# Side-chain replacements in a minibinder against a YbeY/UPF0054 family metalloprotein

The target is a YbeY/UPF0054 family metalloprotein from Peronosporaceae.

Target sequence: MVQVSKALAGTRAALSPRALLKLQAQVQAMVRCLNCPGGPWDVGVMLTTDDHVQKLNRKFRKKDKPTDTLSFPFHKVRAPGRFPRVKTKEERYLGDIYISPAYVRRQCEDPELEEVTTLEERLPVLMAHGLCHLMG

Starting binder sequence: MSLKERVERSVEAFGRRIARARGPAMGRAKVRLMRRLLRRIPEGDEEELRRAAREARLQSKLLIALR

Folding the sequences together gives this model.
């Protein structure tokens, strides 16, 4: 499920309702493609601010700076891509992915660091990366 | 050829597959992300290089499935 921080509303980092629906469909398609055991699994995706990502990065990665994405697995995976069979629907959860669309926009606009791409083109790539991180 | 060089070439090949399936911009975005991650991995760190290779393959599978 994709959630959006209220702090993004009305900013240049906000995504249109159409873009959010597309991203949610893309995330669901990717999770289904992972073919996790026992039924459909879910993932938490939070589109949020640079400040929020910076706080998470400081607290959990010891880096006091923003970044484009951070991922937090829900399960301790014994081997890469091998999720346990779990007993409840609530346990069929990959974890959480945080993304700063503002950071990603700056990446798209920086000719020194990135080839020209759009936020819409970058988000599914970051989501695939985040999902790979959740899979161990 | 070293393991890191093989992983880098694999990343480029997957980028071309994504470019054919999803368009050149998405292929470039994926390759650039993986190059950034690979720069942080020492050449002798085989476990991390193999993990990066698995990630590149899985990312390609996920992105191609979006078409």
């Amino acid at each position: 499920m994709v959630q959006v921080s209220k702090a993004l509303a009305g900013t240049r980092a906000a995504l249109s309702p159409r873009a959010l629906l597309k991203l949610q469909a893309q995330v669901q398609a990717m999770v289904r493609c992972l073919n996790c055991p026992g039924g459909p699994w879910d993932v938490g995706v939070m589109l949020t601010t640079d400040d929020h990502v910076q706080k998470l990065n400081r607290k959990f990665r010891k880096k006091d700076k923003p970044t484009d994405t951070l991922s937090f697995p829900f399960h301790k995976v014994r081997a890469p891509g091998r999720f346990p069979r779990v007993k409840t629907k609530e346990e069929r959860y990959l974890g959480d992915i945080y993304i700063s669309p503002a950071y990603v926009r700056r990446q798209c606009e920086d000719p020194e660091l990135e080839e020209v791409t759009t936020l819409e083109e970058r988000l599914p790539v970051l989501m695939a990366h985040g999902l790979c991180h959740l899979m161990g | 050829m070293s393991l890191k060089e093989r992983v880098e070439r694999s990343v480029e090949a997957f980028g071309r597959r994504i470019a054919r399936a999803r368009g050149p911009a998405m292929g470039r975005a994926k390759v650039r992300l993986m190059r950034r991650l690979l720069r942080r991995i020492p050449e002798g760190d085989e476990e991390e290089l193999r993990r990066a290779a698995r990630e590149a393959r899985l990312q390609s599978k996920l992105l191609i499935a979006l078409r």

All structures and binding outcomes described here are computed predictions, not measurements.

## 1. L58W and S60F

Both replacements lie in binder helix 3, where L58 rests against target L34 and C132 and S60 makes no steady contact. Predicted affinity increases over the starting design, and this variant becomes the reference, the design that subsequent replacements build on.

W58 keeps target L34 and trades C132 for M135, while F60 stays out of contact. The broad indole ring plausibly suits these nonpolar neighbours, although the two replacements are not tested separately.

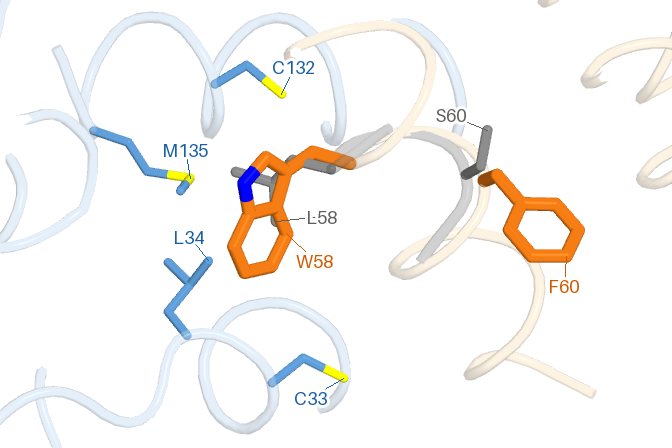
L58W and S60F with target C33, L34, C132 and M135; old side chains are gray, new ones orange and target residues blue. Each close-up shows one of several predicted models, with close polar atoms joined by dashes; a bond that most other predictions lack is treated as absent in the text.

## 2. E55N, Q59E and L63F

In helix 3, binder E55 hydrogen-bonds to target H129 and lies against H129 and C132. Binder Q59 touches target A128, and L63 sits on target P124, V125 and A128. Replacing all three is expected to reduce affinity greatly, so the reference stays.

The binder can no longer be placed reliably. A lost hydrogen bond, a charge beside alanine or an oversized ring could each be responsible.

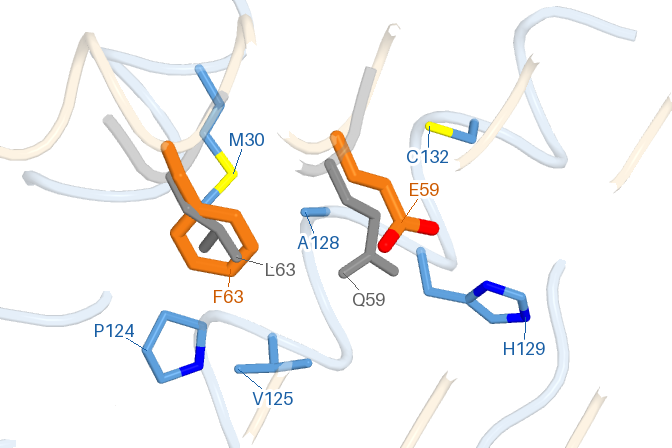
Q59E and L63F with target M30, P124, V125, A128, H129 and C132.

## 3. R22V, M26L and L33F

Binder R22, in helix 1, has no regular partner on the target. In helix 2, M26 touches target P124, and L33 touches target V125 and H129. The variant comes out ahead in the prediction, and all three replacements are carried forward.

V22 remains out of contact, L26 keeps target P124, and F33 adds target L126 to the leucine's partners. Wider nonpolar coverage by the ring is a reasonable explanation, but the other replacements may contribute.

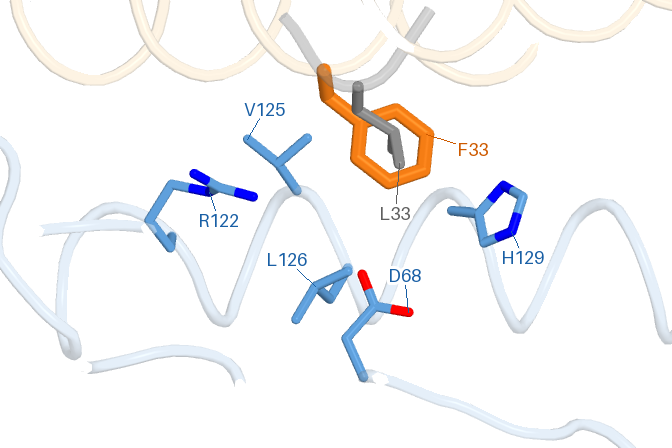
L33F with target D68, R122, V125, L126 and H129.

## 4. A25E, L26K and L66I

In helix 2, binder A25 and L26 lie against target E121 and P124, respectively. Near the end of helix 3, L66 meets target Q26. Predicted affinity is much lower, and the variant is set aside.

Neither E25 nor K26 holds a contact, and binder R28 loses its salt bridge to target E115, though I66 adds target M30 and P124. The new charges may dislodge this part of helix 2, with E25 perhaps repelled by target E121.

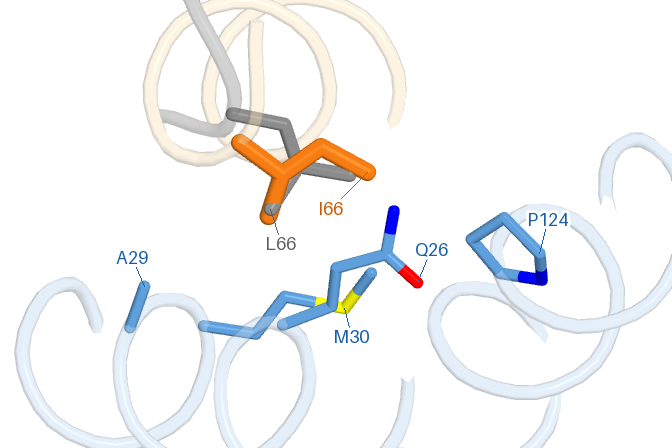
L66I with target Q26, A29, M30 and P124.

## 5. A65R

Binder A65, late in helix 3, only grazes target A29 and C33. Arginine here is expected to hurt considerably, leaving the reference unchanged.

No dependable bound arrangement emerges. A long, charged side chain probably cannot fit where the methyl group sits; light contact need not mean spare room.

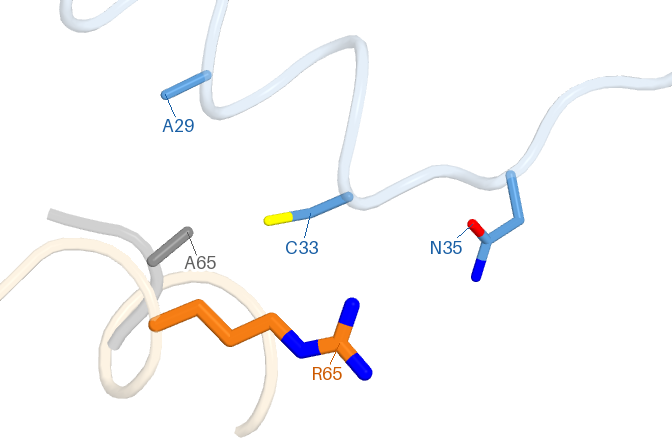
A65R with target A29, C33 and N35.

## 6. R28A, E55Q and Q59I

Binder R28, in helix 2, forms a salt bridge with target E115. In helix 3, E55 engages target H129 and C132, and Q59 meets target A128. Predicted affinity decreases sharply, and none of the replacements is kept.

The modelled complex is too uncertain to show new contacts. Alanine cannot form the salt bridge, which may matter, but its effect cannot be separated from the helix 3 changes.

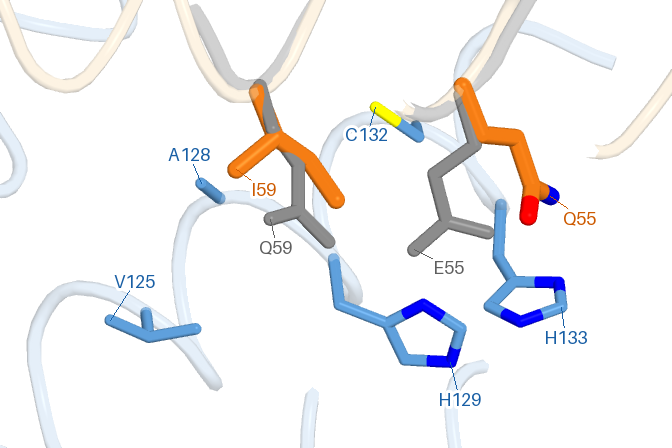
Q59I and E55Q with target V125, A128, H129, C132 and H133.

## 7. L26R

This replacement changes only binder L26, the helix 2 residue resting on target P124. The variant comes out far behind in the prediction, so leucine stays.

R26 gives up the proline contact and brings its positive charge near target K22. Lost nonpolar packing and charge repulsion are the likely costs, suggesting that L26K also contributes to the result of variant 4.

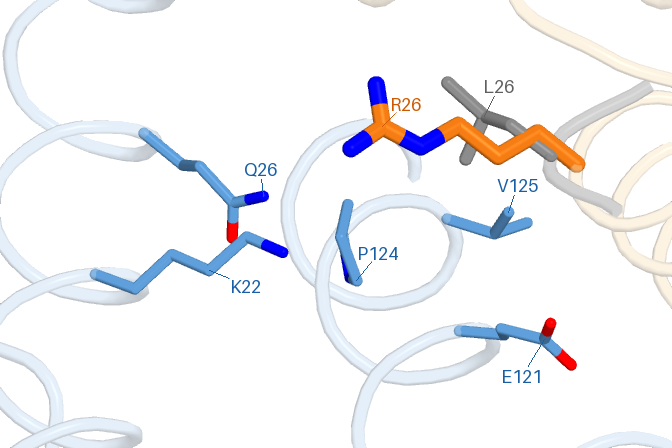
L26R with target K22, Q26, E121, P124 and V125.

## 8. P42D and W58L

Binder P42 is a loop residue without steady target contact. W58, which lies against target L34 and M135, returns to its original leucine. The pair is expected to reduce affinity substantially and is discarded.

L58 touches target C132 and M135 but misses L34, and D42 finds no partner. Together with variant 1, this suggests a preference for tryptophan, although removing proline could also unsettle the binder's loop.

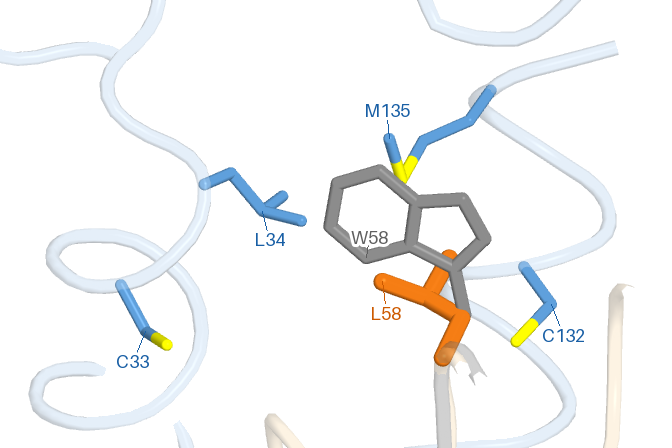
W58L with target C33, L34, C132 and M135.

## 9. L63K

In helix 3, binder L63 covers target P124, V125 and A128. With lysine in its place, predicted affinity is far lower, and the reference stands.

The prediction cannot settle on a position for the binder. All three of leucine's partners are nonpolar, so lysine would presumably have to shed water from its charge with nothing to compensate.

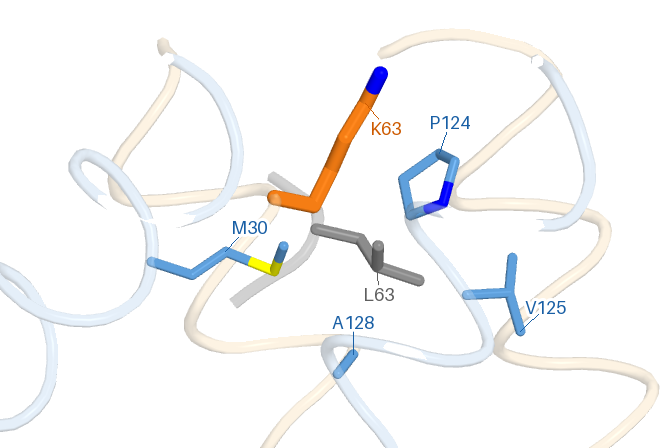
L63K, laid onto the reference's pose, with target M30, P124, V125 and A128.

## 10. K30Y

Binder K30, in helix 2, makes only glancing contact with target V125. Tyrosine is expected to enhance affinity greatly, and this variant becomes the reference.

Y30 also just brushes target V125, so the contacts do not explain the gain. An uncharged ring may be easier to accommodate beside valine than lysine is, but that is conjecture.

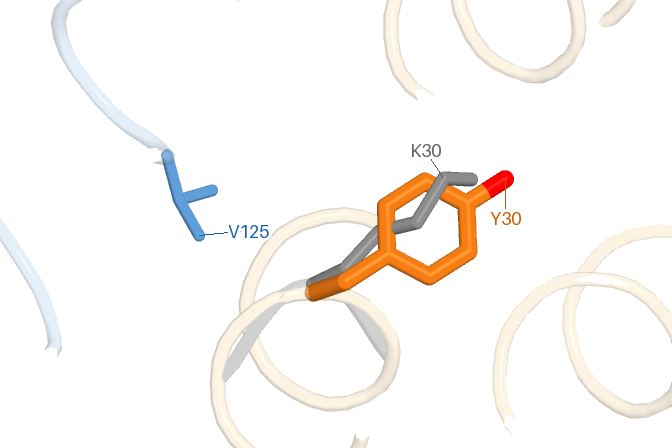
K30Y with target V125.

## 11. A25H, R28N and F33N

Along binder helix 2, A25 touches target E121, R28 pairs with target E115, and F33 spans target V125, L126 and H129. Predicted affinity decreases steeply, so the reference is retained.

H25 gains a hydrogen bond to target E121, but N28 loses contact and N33 keeps only target V125. The new bond apparently cannot offset the missing salt bridge and aromatic packing, whose separate costs are unknown.

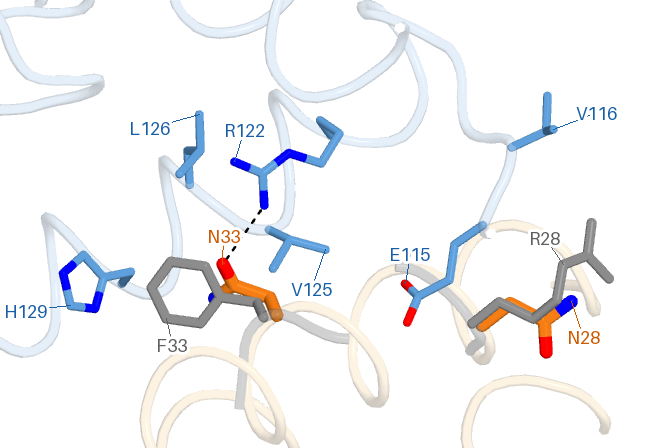
F33N and R28N with target E115, V116, R122, V125, L126 and H129.

## 12. A65G

Glycine removes the methyl group with which binder A65 skims target A29 and C33. This is expected to hurt a great deal, and alanine is kept.

G65 retains only a faint contact with target C33. So small a contact change hardly explains the result; glycine's flexibility may fray the end of helix 3. Taken with A65R, this points to a need for a small, helix-favoring residue.

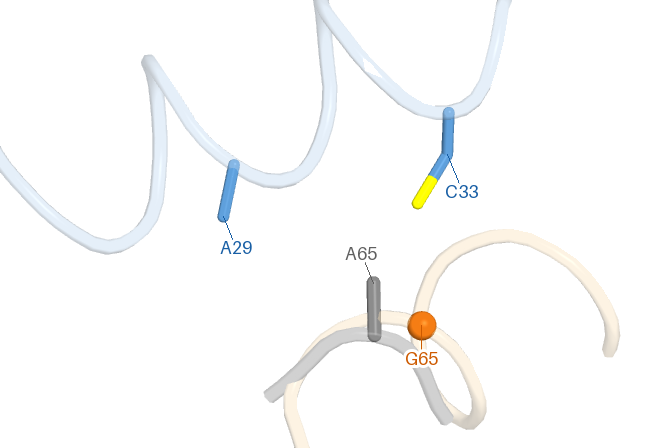
A65G with target A29 and C33.

## 13. E55H

Binder E55, which hydrogen-bonds to target H129 and also touches C132, is now replaced alone. Predicted affinity is essentially unchanged, and the reference keeps glutamate.

H55 lies against target C132 and H133 and hydrogen-bonds to the backbone of target G136, as binder R54 now also does. One polar arrangement seems to substitute for another, so neither the negative charge nor the original hydrogen bond appears indispensable.

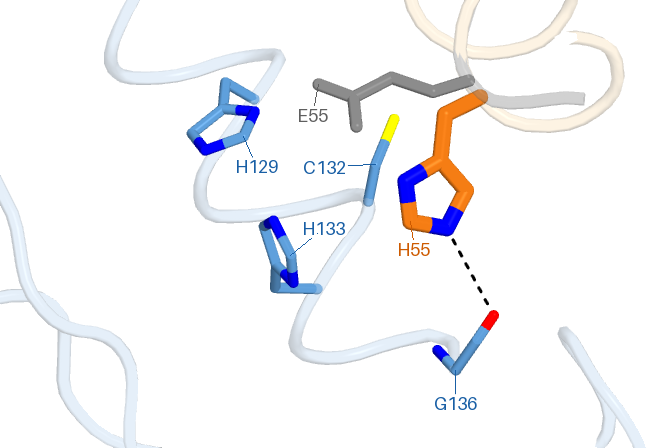
E55H with target H129, C132, H133 and G136.

## 14. L62Q

From helix 3, binder L62 nestles among target M30, A128 and L131. The glutamine variant falls far behind in the prediction and is dropped.

There is no trustworthy placement from which to read contacts. Glutamine is close to leucine in size, so the likelier problem is a polar amide left without hydrogen-bond partners in a hydrophobic site.

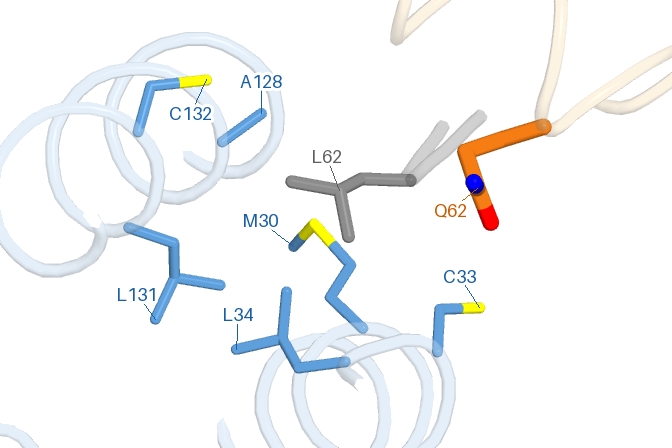
L62Q, laid onto the reference's pose, with target M30, C33, L34, A128, L131 and C132.

## 15. F33S, W58R and L62V

Binder F33 covers target V125, L126 and H129; binder W58 meets target L34 and M135; and binder L62 contacts target M30, A128 and L131. Together these replacements are expected to reduce affinity severely, and the reference holds.

S33 only grazes target R122 and V125, and V62 no longer reaches target L131. R58 loses target L34 but touches P80, C132 and M135, hydrogen-bonding to the P80 backbone. Thinner hydrophobic packing across both helices is the probable cause.

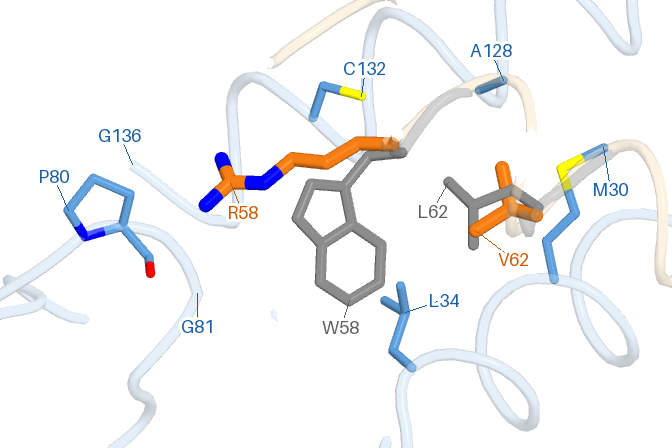
L62V and W58R with target M30, L34, P80, G81, A128, C132 and G136.

## 16. A25Y and L26K

These neighbours in binder helix 2 rest on target E121 and P124, respectively. Predicted affinity is much lower, and neither replacement is adopted.

Y25 still touches target E121. K26 forms a salt bridge with that glutamate, but leaves target P124 and approaches the like charge of target K22. The resemblance to L26R suggests that positive charge is unwelcome here even with a salt bridge, though tyrosine may share the blame.

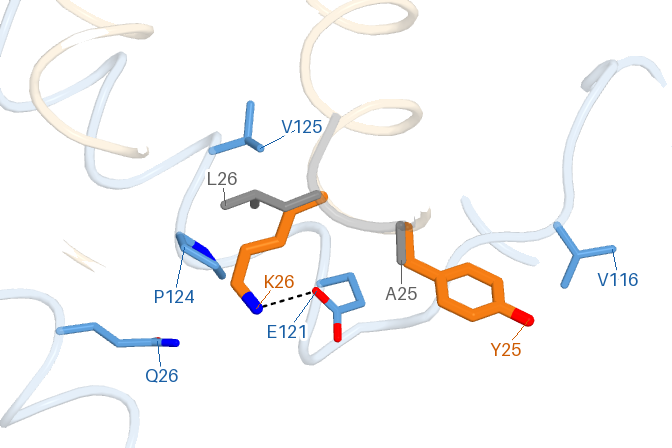
L26K and A25Y with target Q26, V116, E121, P124 and V125.

## 17. F33T, L37H and E55Q

All three binder residues meet target H129: F33 lies against it, L37 brushes it from further along helix 2, and E55 hydrogen-bonds to it. The variant comes out far behind in the prediction, so the reference remains.

T33 keeps target V125 and hydrogen-bonds to target R122, H37 has no steady partner, and Q55 only skims target C132 and H133. None now holds target H129. Losing the phenyl ring is a plausible cause shared with variants 11 and 15, but it is never isolated.

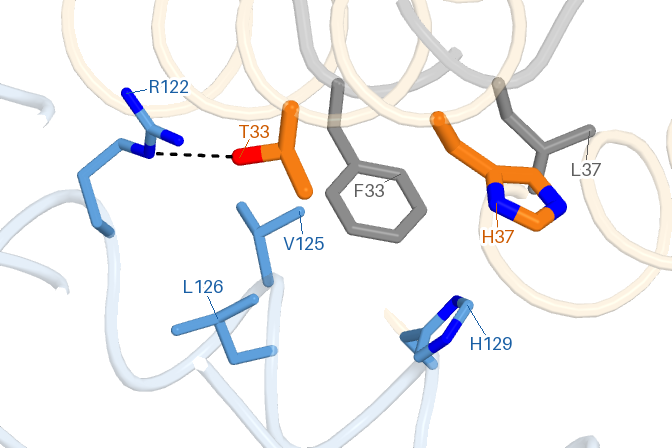
F33T and L37H with target R122, V125, L126 and H129.

## What the predictions favor

The best design is variant 10, which carries R22V, M26L, K30Y, L33F, L58W and S60F. Its predicted affinity is far higher than the starting design's, and its interface is modelled with confidence.

Final binder sequence: MSLKERVERSVEAFGRRIARAVGPALGRAYVRFMRRLLRRIPEGDEEELRRAAREARWQFKLLIALR

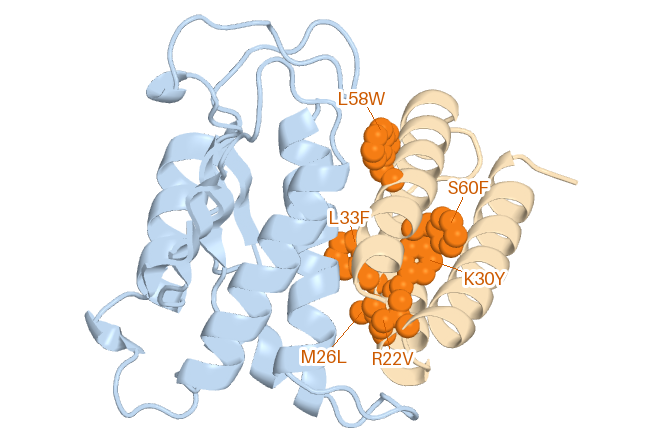
The whole final complex, with the target pale blue, the binder pale orange and side chains that differ from the start as orange spheres.

The predictions favor a largely hydrophobic face on binder helices 2 and 3. Single replacements give the firmest evidence: leucine suits binder position 26 against target P124, position 62 against target M30, A128 and L131, and position 63 against target P124, V125 and A128. Tyrosine at binder position 30 and alanine at 65 are strongly favored despite their light contacts.

Combined replacements give less direct support for aromatic rings at binder position 33, over target V125, L126 and H129, and at 58, beside target L34 and M135. The same caution applies to the salt bridge from binder R28 to target E115. Binder position 55 accepts glutamate or histidine, each hydrogen-bonding to the target.

On the binder, the predictions argue against positive charge at 26 or 63, a polar amide at 62, arginine or glycine at 65, and probably small polar residues at 33. A new hydrogen bond or salt bridge is not expected to make up for lost hydrophobic packing on this surface.